# Editing a nanobody against a Dps family protein

The target is a DNA-binding ferritin-like protein (Dps family) from Actinomycetes.

Target sequence: MAISISDITTKLIGDKKRWRAYKARTASLPTSHRTAVDGIERYLMYTGPSDGDQLMRMLNDLADLFEQSAADATSVRTIVGDDPIAFAEDFKANYGLGSWLSKEQQRLVDAIDEADREQGN

Starting nanobody, numbered sequentially along the chain: EVQLVESGGGLVQPGGSLRLSCAASGFFFEVSAMSWVRQAPGKGLEWVATIYFLRDETDYVDSVKGRFTISRDNAKKSLYLQMNSLRAEDTAVYYCAKGPPAVGDSDSRGQGTLVTVSS

All structures and binding outcomes described here are computer predictions, not measurements.

## 1. Tyrosine 52 to phenylalanine

The first candidate changes tyrosine 52 to phenylalanine in the binder's CDR2 loop, where Tyr52 hydrogen bonds to target Asp61 and Tyr95. Its predicted affinity seems about the same as that of the parent, the best design so far, so the edit is not kept.

Phe52 rests against target Asp61, Asn94 and Tyr95, while binder Arg55 comes near the like-charged target Arg57. The hydroxyl appears dispensable.

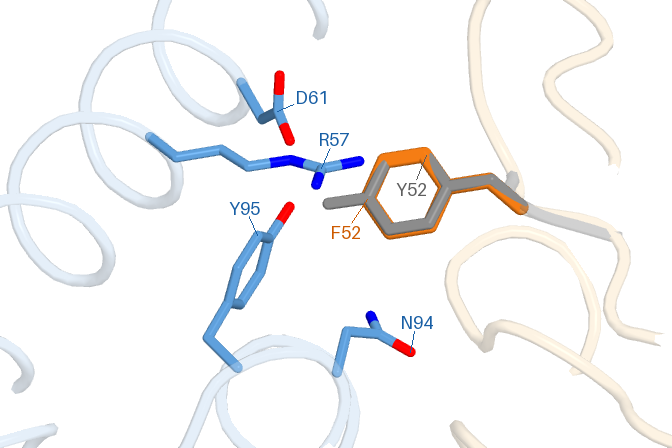
Tyrosine 52 to phenylalanine, with the old side chain (gray) overlaid on the pose of the new (orange), beside target Arg57, Asp61, Asn94 and Tyr95 (blue). These views use one predicted model apiece and draw its polar contacts as dashes; the discussion ignores those that don't recur across predictions.

## 2. Tyrosine 52 to alanine

Editing tyrosine 52 to alanine removes the ring as well as the hydroxyl that reaches target Asp61 and Tyr95. The predicted effect on binding is likely neutral, and the parent stays.

Ala52 makes no lasting contact, but binder Phe53 now leans on target Tyr95, which may offset the loss.

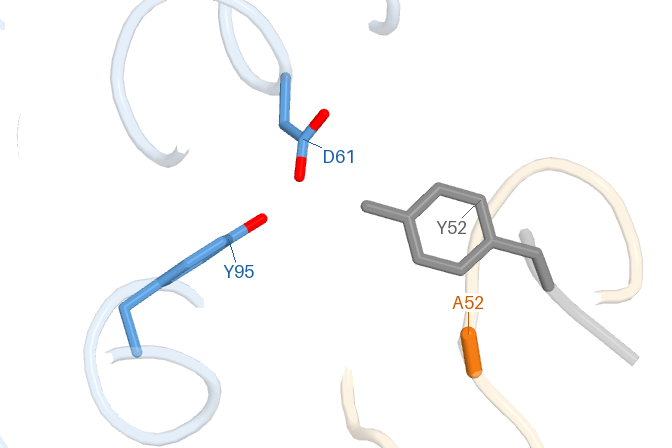
Tyrosine 52 to alanine, with target Asp61 and Tyr95.

## 3. Phenylalanine 27 to methionine, serine 32 to threonine

This candidate changes phenylalanine 27 to methionine and serine 32 to threonine in CDR1. Both original residues graze target Asp90, and the serine also brushes target Asn94. Modelled binding deteriorates, and both edits are dropped.

The binder can no longer be placed reliably. These residues may help shape the loop, but their effects cannot be separated.

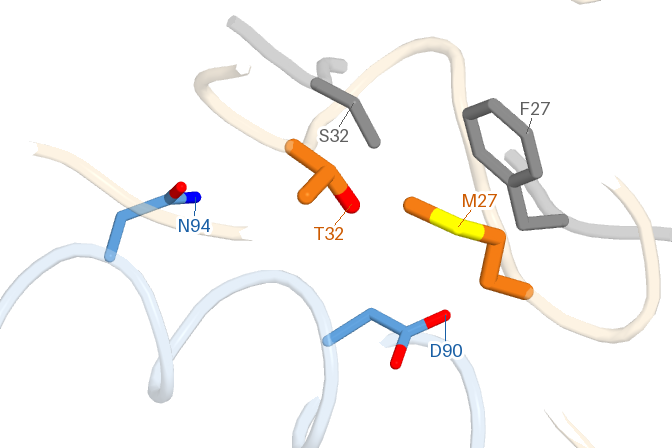
Phenylalanine 27 to methionine and serine 32 to threonine, with target Asp90 and Asn94.

## 4. Tyrosine 52 to aspartate

Changing tyrosine 52 to aspartate puts an acid in place of the hydrogen bond partner of target Asp61 and Tyr95. With this edit, the computed verdict is little change in binding, so the parent stands.

Asp52 has no stable partner, while binder Leu54 gains contact with target Asp64. With three very different replacements tolerated, position 52 probably contributes little.

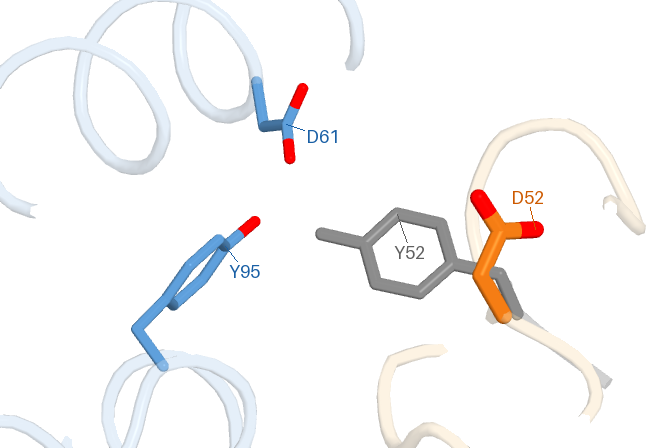
Tyrosine 52 to aspartate, with target Asp61 and Tyr95.

## 5. Lysine 98 to alanine

In CDR3, the edit of lysine 98 to alanine removes a side chain that forms a salt bridge with target Asp90. Predicted affinity appears lower than that of the parent, which is retained.

No dependable binding pose emerges. The charge pair likely helps anchor the binder, a role that a methyl group cannot fill.

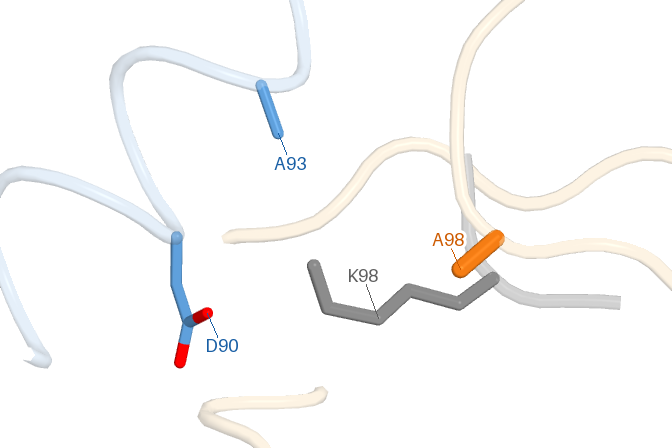
Lysine 98 to alanine, with target Asp90 and Ala93.

## 6. Phenylalanine 53 to asparagine, lysine 98 to histidine

Here the edits are phenylalanine 53 to asparagine and lysine 98 to histidine. The binder's ring lies against target Phe91 and Asn94, and its lysine pairs with target Asp90. The computed binding outlook is strongly negative, and neither edit is kept.

The complex is too uncertain to read. Asparagine offers little nonpolar surface, and histidine is shorter than lysine and mostly uncharged, so two anchors may weaken together.

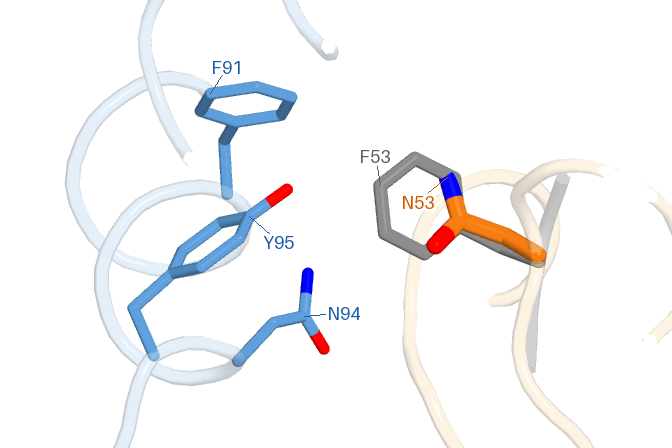
Phenylalanine 53 to asparagine, overlaid on the parent's pose, with target Phe91, Asn94 and Tyr95.

## 7. Phenylalanine 53 to asparagine, arginine 55 to asparagine

This candidate pairs phenylalanine 53 to asparagine with arginine 55 to asparagine. It replaces the ring touching target Phe91 and Asn94 and the charge bridging to target Asp61 and Asp64. Predicted binding deteriorates sharply, and the parent is unchanged.

Again the binder's placement is uncertain. Lost aromatic packing, lost charge pairing or both could be responsible.

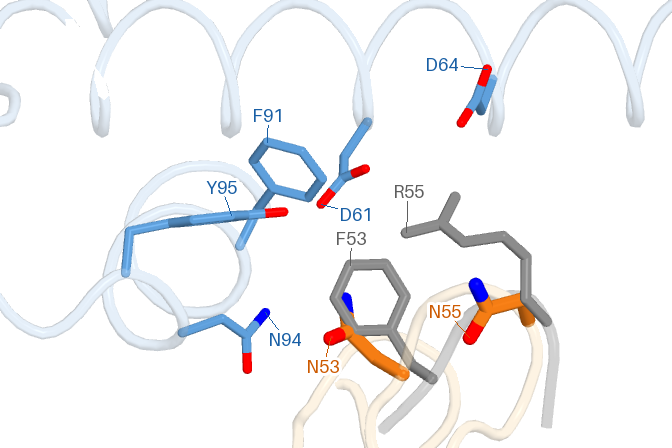
Phenylalanine 53 and arginine 55 each to asparagine, overlaid on the parent's pose, with target Asp61, Asp64, Phe91 and Asn94.

## 8. Serine 32 to glutamine

Editing serine 32 to glutamine lengthens a binder side chain that only skims target Asp90 and Asn94. If it is introduced, the expected result is severely impaired binding, so serine stays.

There is no trustworthy pose to inspect. The position may have room only for a small residue, which would also fit the candidate that carried threonine here.

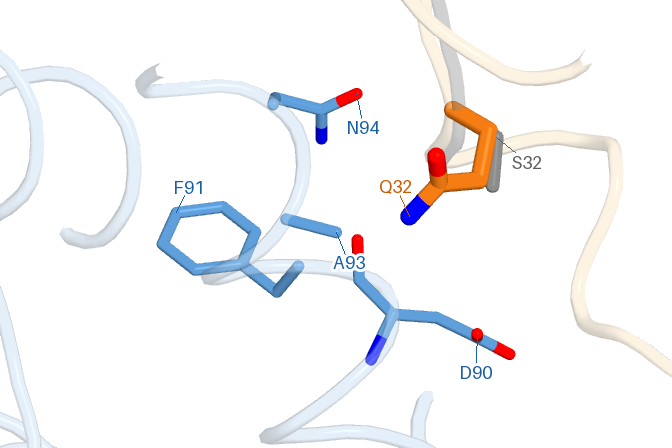
Serine 32 to glutamine, overlaid on the parent's pose, with target Asp90, Phe91, Ala93 and Asn94.

## 9. Arginine 55 to lysine

The edit of arginine 55 to lysine alters the binder residue that forms salt bridges with target Asp61 and Asp64. Modelled affinity seems comparable to the parent's, and arginine remains.

Lys55 pairs with target Asp64 alone. A positive charge near this acidic patch may matter more than its exact geometry.

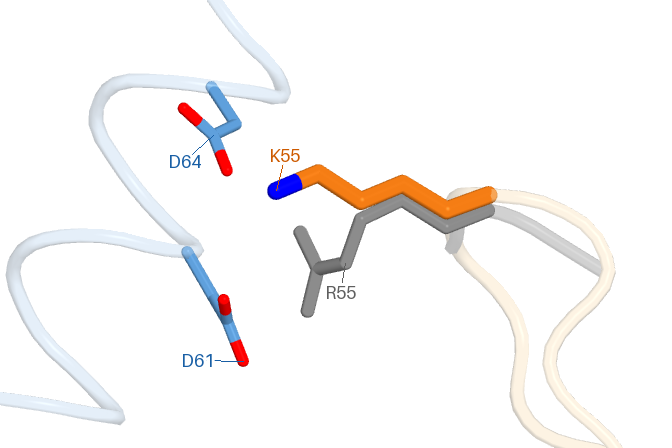
Arginine 55 to lysine, with target Asp61 and Asp64.

## 10. Phenylalanine 28 to asparagine

This candidate changes phenylalanine 28 to asparagine in CDR1. Binder Phe28 lies across target Val80, Ala86, Phe87 and Asp90, and its backbone hydrogen bonds to that aspartate. The predicted outlook for binding is likely positive, and the candidate becomes the parent.

Asn28 keeps the backbone bond and the contact with target Asp90, and adds a side-chain hydrogen bond to it. Beside a carboxylate, a small polar donor apparently outweighs a broad hydrophobic contact.

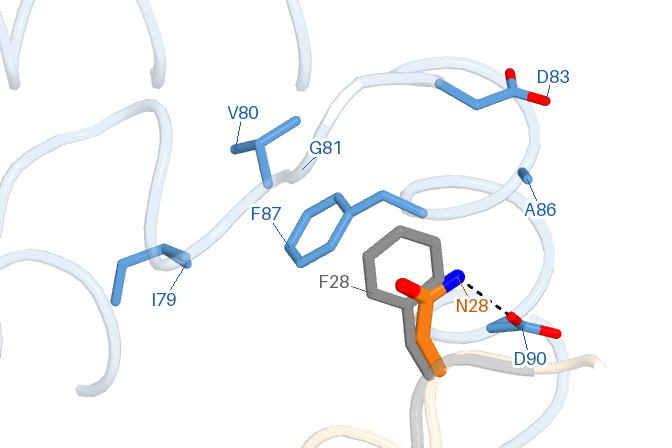
Phenylalanine 28 to asparagine, with target residues including Val80, Ala86, Phe87 and Asp90.

## 11. Valine 31 to phenylalanine

Changing valine 31 to phenylalanine enlarges a CDR1 residue that touches target Phe87 and hydrogen bonds through its backbone to target Asn94. Computed binding worsens greatly, and the edit is discarded.

The candidate finds no convincing pose. A rigid ring is probably too bulky for the space around valine.

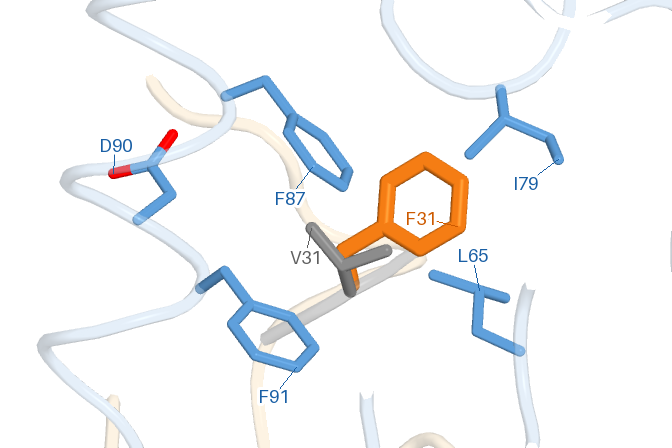
Valine 31 to phenylalanine, with target Leu65, Ile79, Phe87, Asp90 and Phe91.

## 12. Aspartate 56 to glycine, aspartate 107 to arginine

The edits are aspartate 56 to glycine in CDR2 and aspartate 107 to arginine in CDR3. Neither aspartate touches the target consistently. With both introduced, the predicted verdict is improved binding, and the pair is carried forward.

The new residues also lack steady partners, so contacts do not explain the gain. A less negative binder may suit this acidic site, though neither edit can be credited alone.

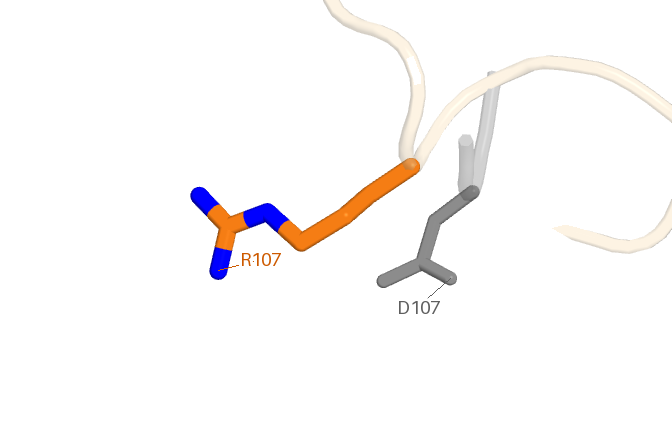
Aspartate 107 to arginine, with no target residue close enough to draw.

## 13. Glutamate 30 to histidine, valine 31 to isoleucine

This candidate changes glutamate 30 to histidine and valine 31 to isoleucine in CDR1. The glutamate has no regular partner, while the valine meets target Phe87 and bonds through its backbone to target Asn94. Predicted affinity appears higher, making this the new parent.

His30 hydrogen bonds to the backbone of target Ile79. Binder Ile31 keeps its backbone bond and nestles against target Leu65, Phe87, Asp90 and Phe91. Its extra carbon plausibly fills a largely hydrophobic hollow, but either edit could supply the gain.

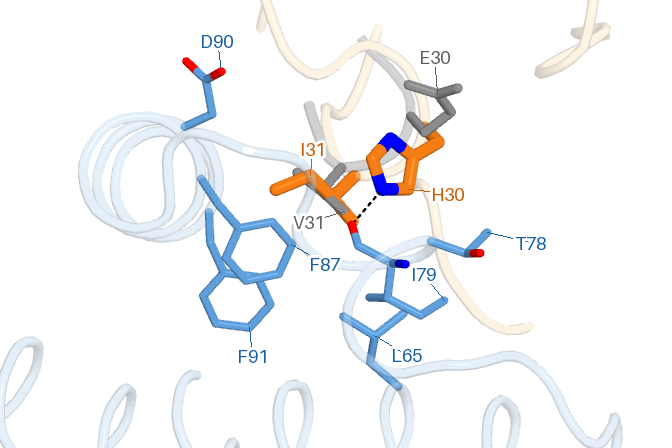
Glutamate 30 to histidine and valine 31 to isoleucine, with target residues including Leu65, Ile79, Phe87 and Phe91.

## 14. Isoleucine 31 to tryptophan

Editing isoleucine 31 to tryptophan replaces the side chain seated among target Leu65, Phe87, Asp90 and Phe91. The modelled outlook for binding is very unfavorable, and isoleucine stays.

Trp31 touches target Leu65, Ile79 and Phe87 and retains the backbone bond to target Asn94, but loses target Asp90 and Phe91. It also hydrogen bonds to the backbone of target Ile79, while binder His30 no longer does. As with phenylalanine, the ring seems too large to seat well.

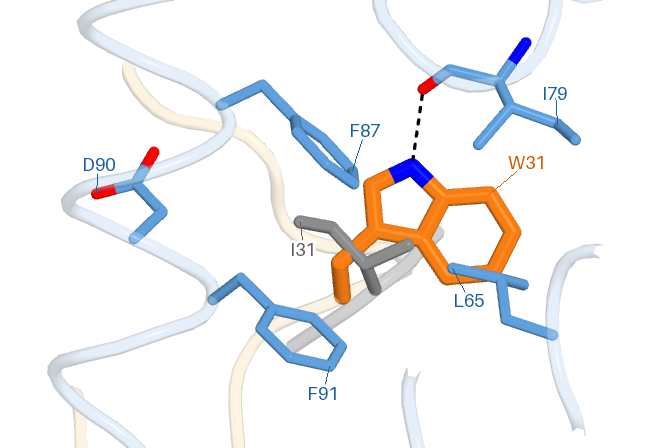
Isoleucine 31 to tryptophan, with target Leu65, Ile79, Phe87, Asp90 and Phe91.

## 15. Asparagine 28 to phenylalanine, arginine 55 to glycine

Here asparagine 28 to phenylalanine accompanies arginine 55 to glycine. The parent's Asn28 touches target Phe87 and hydrogen bonds to target Asp90, while its Arg55 pairs with target Asp61 and Asp64. Predicted binding falls steeply, and both edits are set aside.

Phe28 regains its earlier packing without the side-chain hydrogen bond, and Gly55 loses the salt bridges. Candidate 10 suggests that the ring bears part of the cost, and the missing charge may add to it.

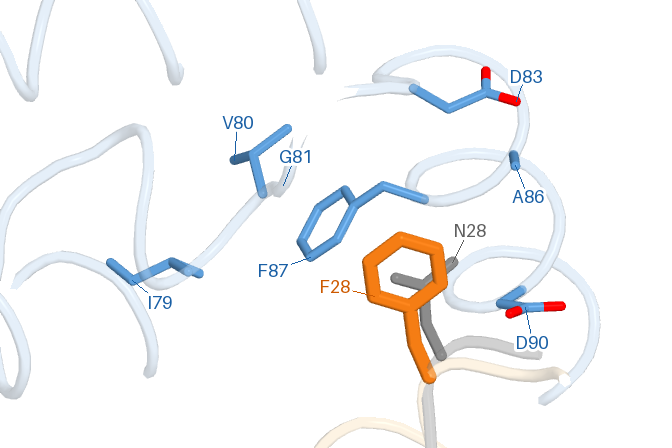
Asparagine 28 to phenylalanine, with target residues including Val80, Ala86, Phe87 and Asp90.

## 16. Asparagine 28 to threonine, histidine 30 to glycine

This candidate changes asparagine 28 to threonine and histidine 30 to glycine, replacing hydrogen bond partners of target Asp90 and Ile79, respectively. If both edits are made, the computed verdict is greatly impaired binding, so the parent is retained.

Thr28 still bonds to target Asp90 but no longer rests on target Phe87, and Gly30 loses the bond to target Ile79. Either loss could matter, as could the flexibility that glycine adds.

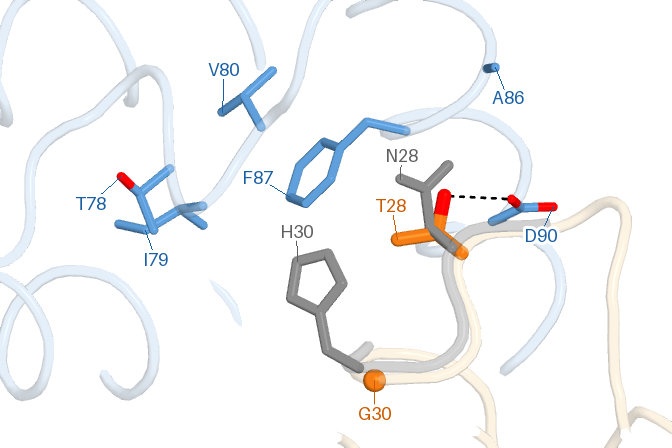
Asparagine 28 to threonine and histidine 30 to glycine, with target residues including Ile79, Phe87 and Asp90.

## What the target wants from a binder

Candidate 13 is the best overall, with a confidently modelled interface and far better predicted binding than the start. It carries Asn28, His30, Ile31, Gly56 and Arg107.

Final sequence: EVQLVESGGGLVQPGGSLRLSCAASGFNFHISAMSWVRQAPGKGLEWVATIYFLRGETDYVDSVKGRFTISRDNAKKSLYLQMNSLRAEDTAVYYCAKGPPAVGDSRSRGQGTLVTVSS

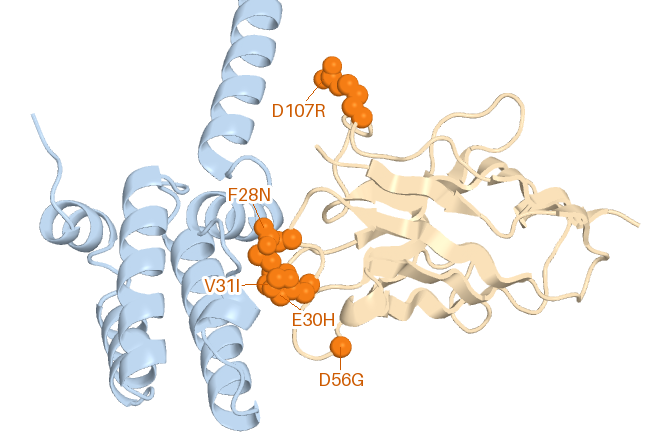
The final complex, with the target pale blue, the binder pale orange and side chains that differ from the start as orange spheres.

The predictions favor a binder that meets target Asp90 with a small hydrogen bond donor, Asn28, and a positive charge, Lys98. Target Leu65, Phe87 and Phe91 appear to suit a medium aliphatic residue at binder position 31, favored together with His30, which reaches the target backbone. Target Asn94 is held by the backbones of binder Ile31 and Ala33 and flanked by binder Phe53 and Pro100.

In CDR2, the predictions favor keeping the ring at 53 and a positive residue at 55 facing target Asp61 and Asp64, although these features are removed only in paired edits. Binder position 52 is permissive, and less negative charge away from the contacts may help.

The binder edits to avoid, on these predictions, are aromatic rings at 28 or 31, a long side chain at 32 and loss of the charge at 98. Glycine at 30 or 55 is also suspect, though neither is tested alone.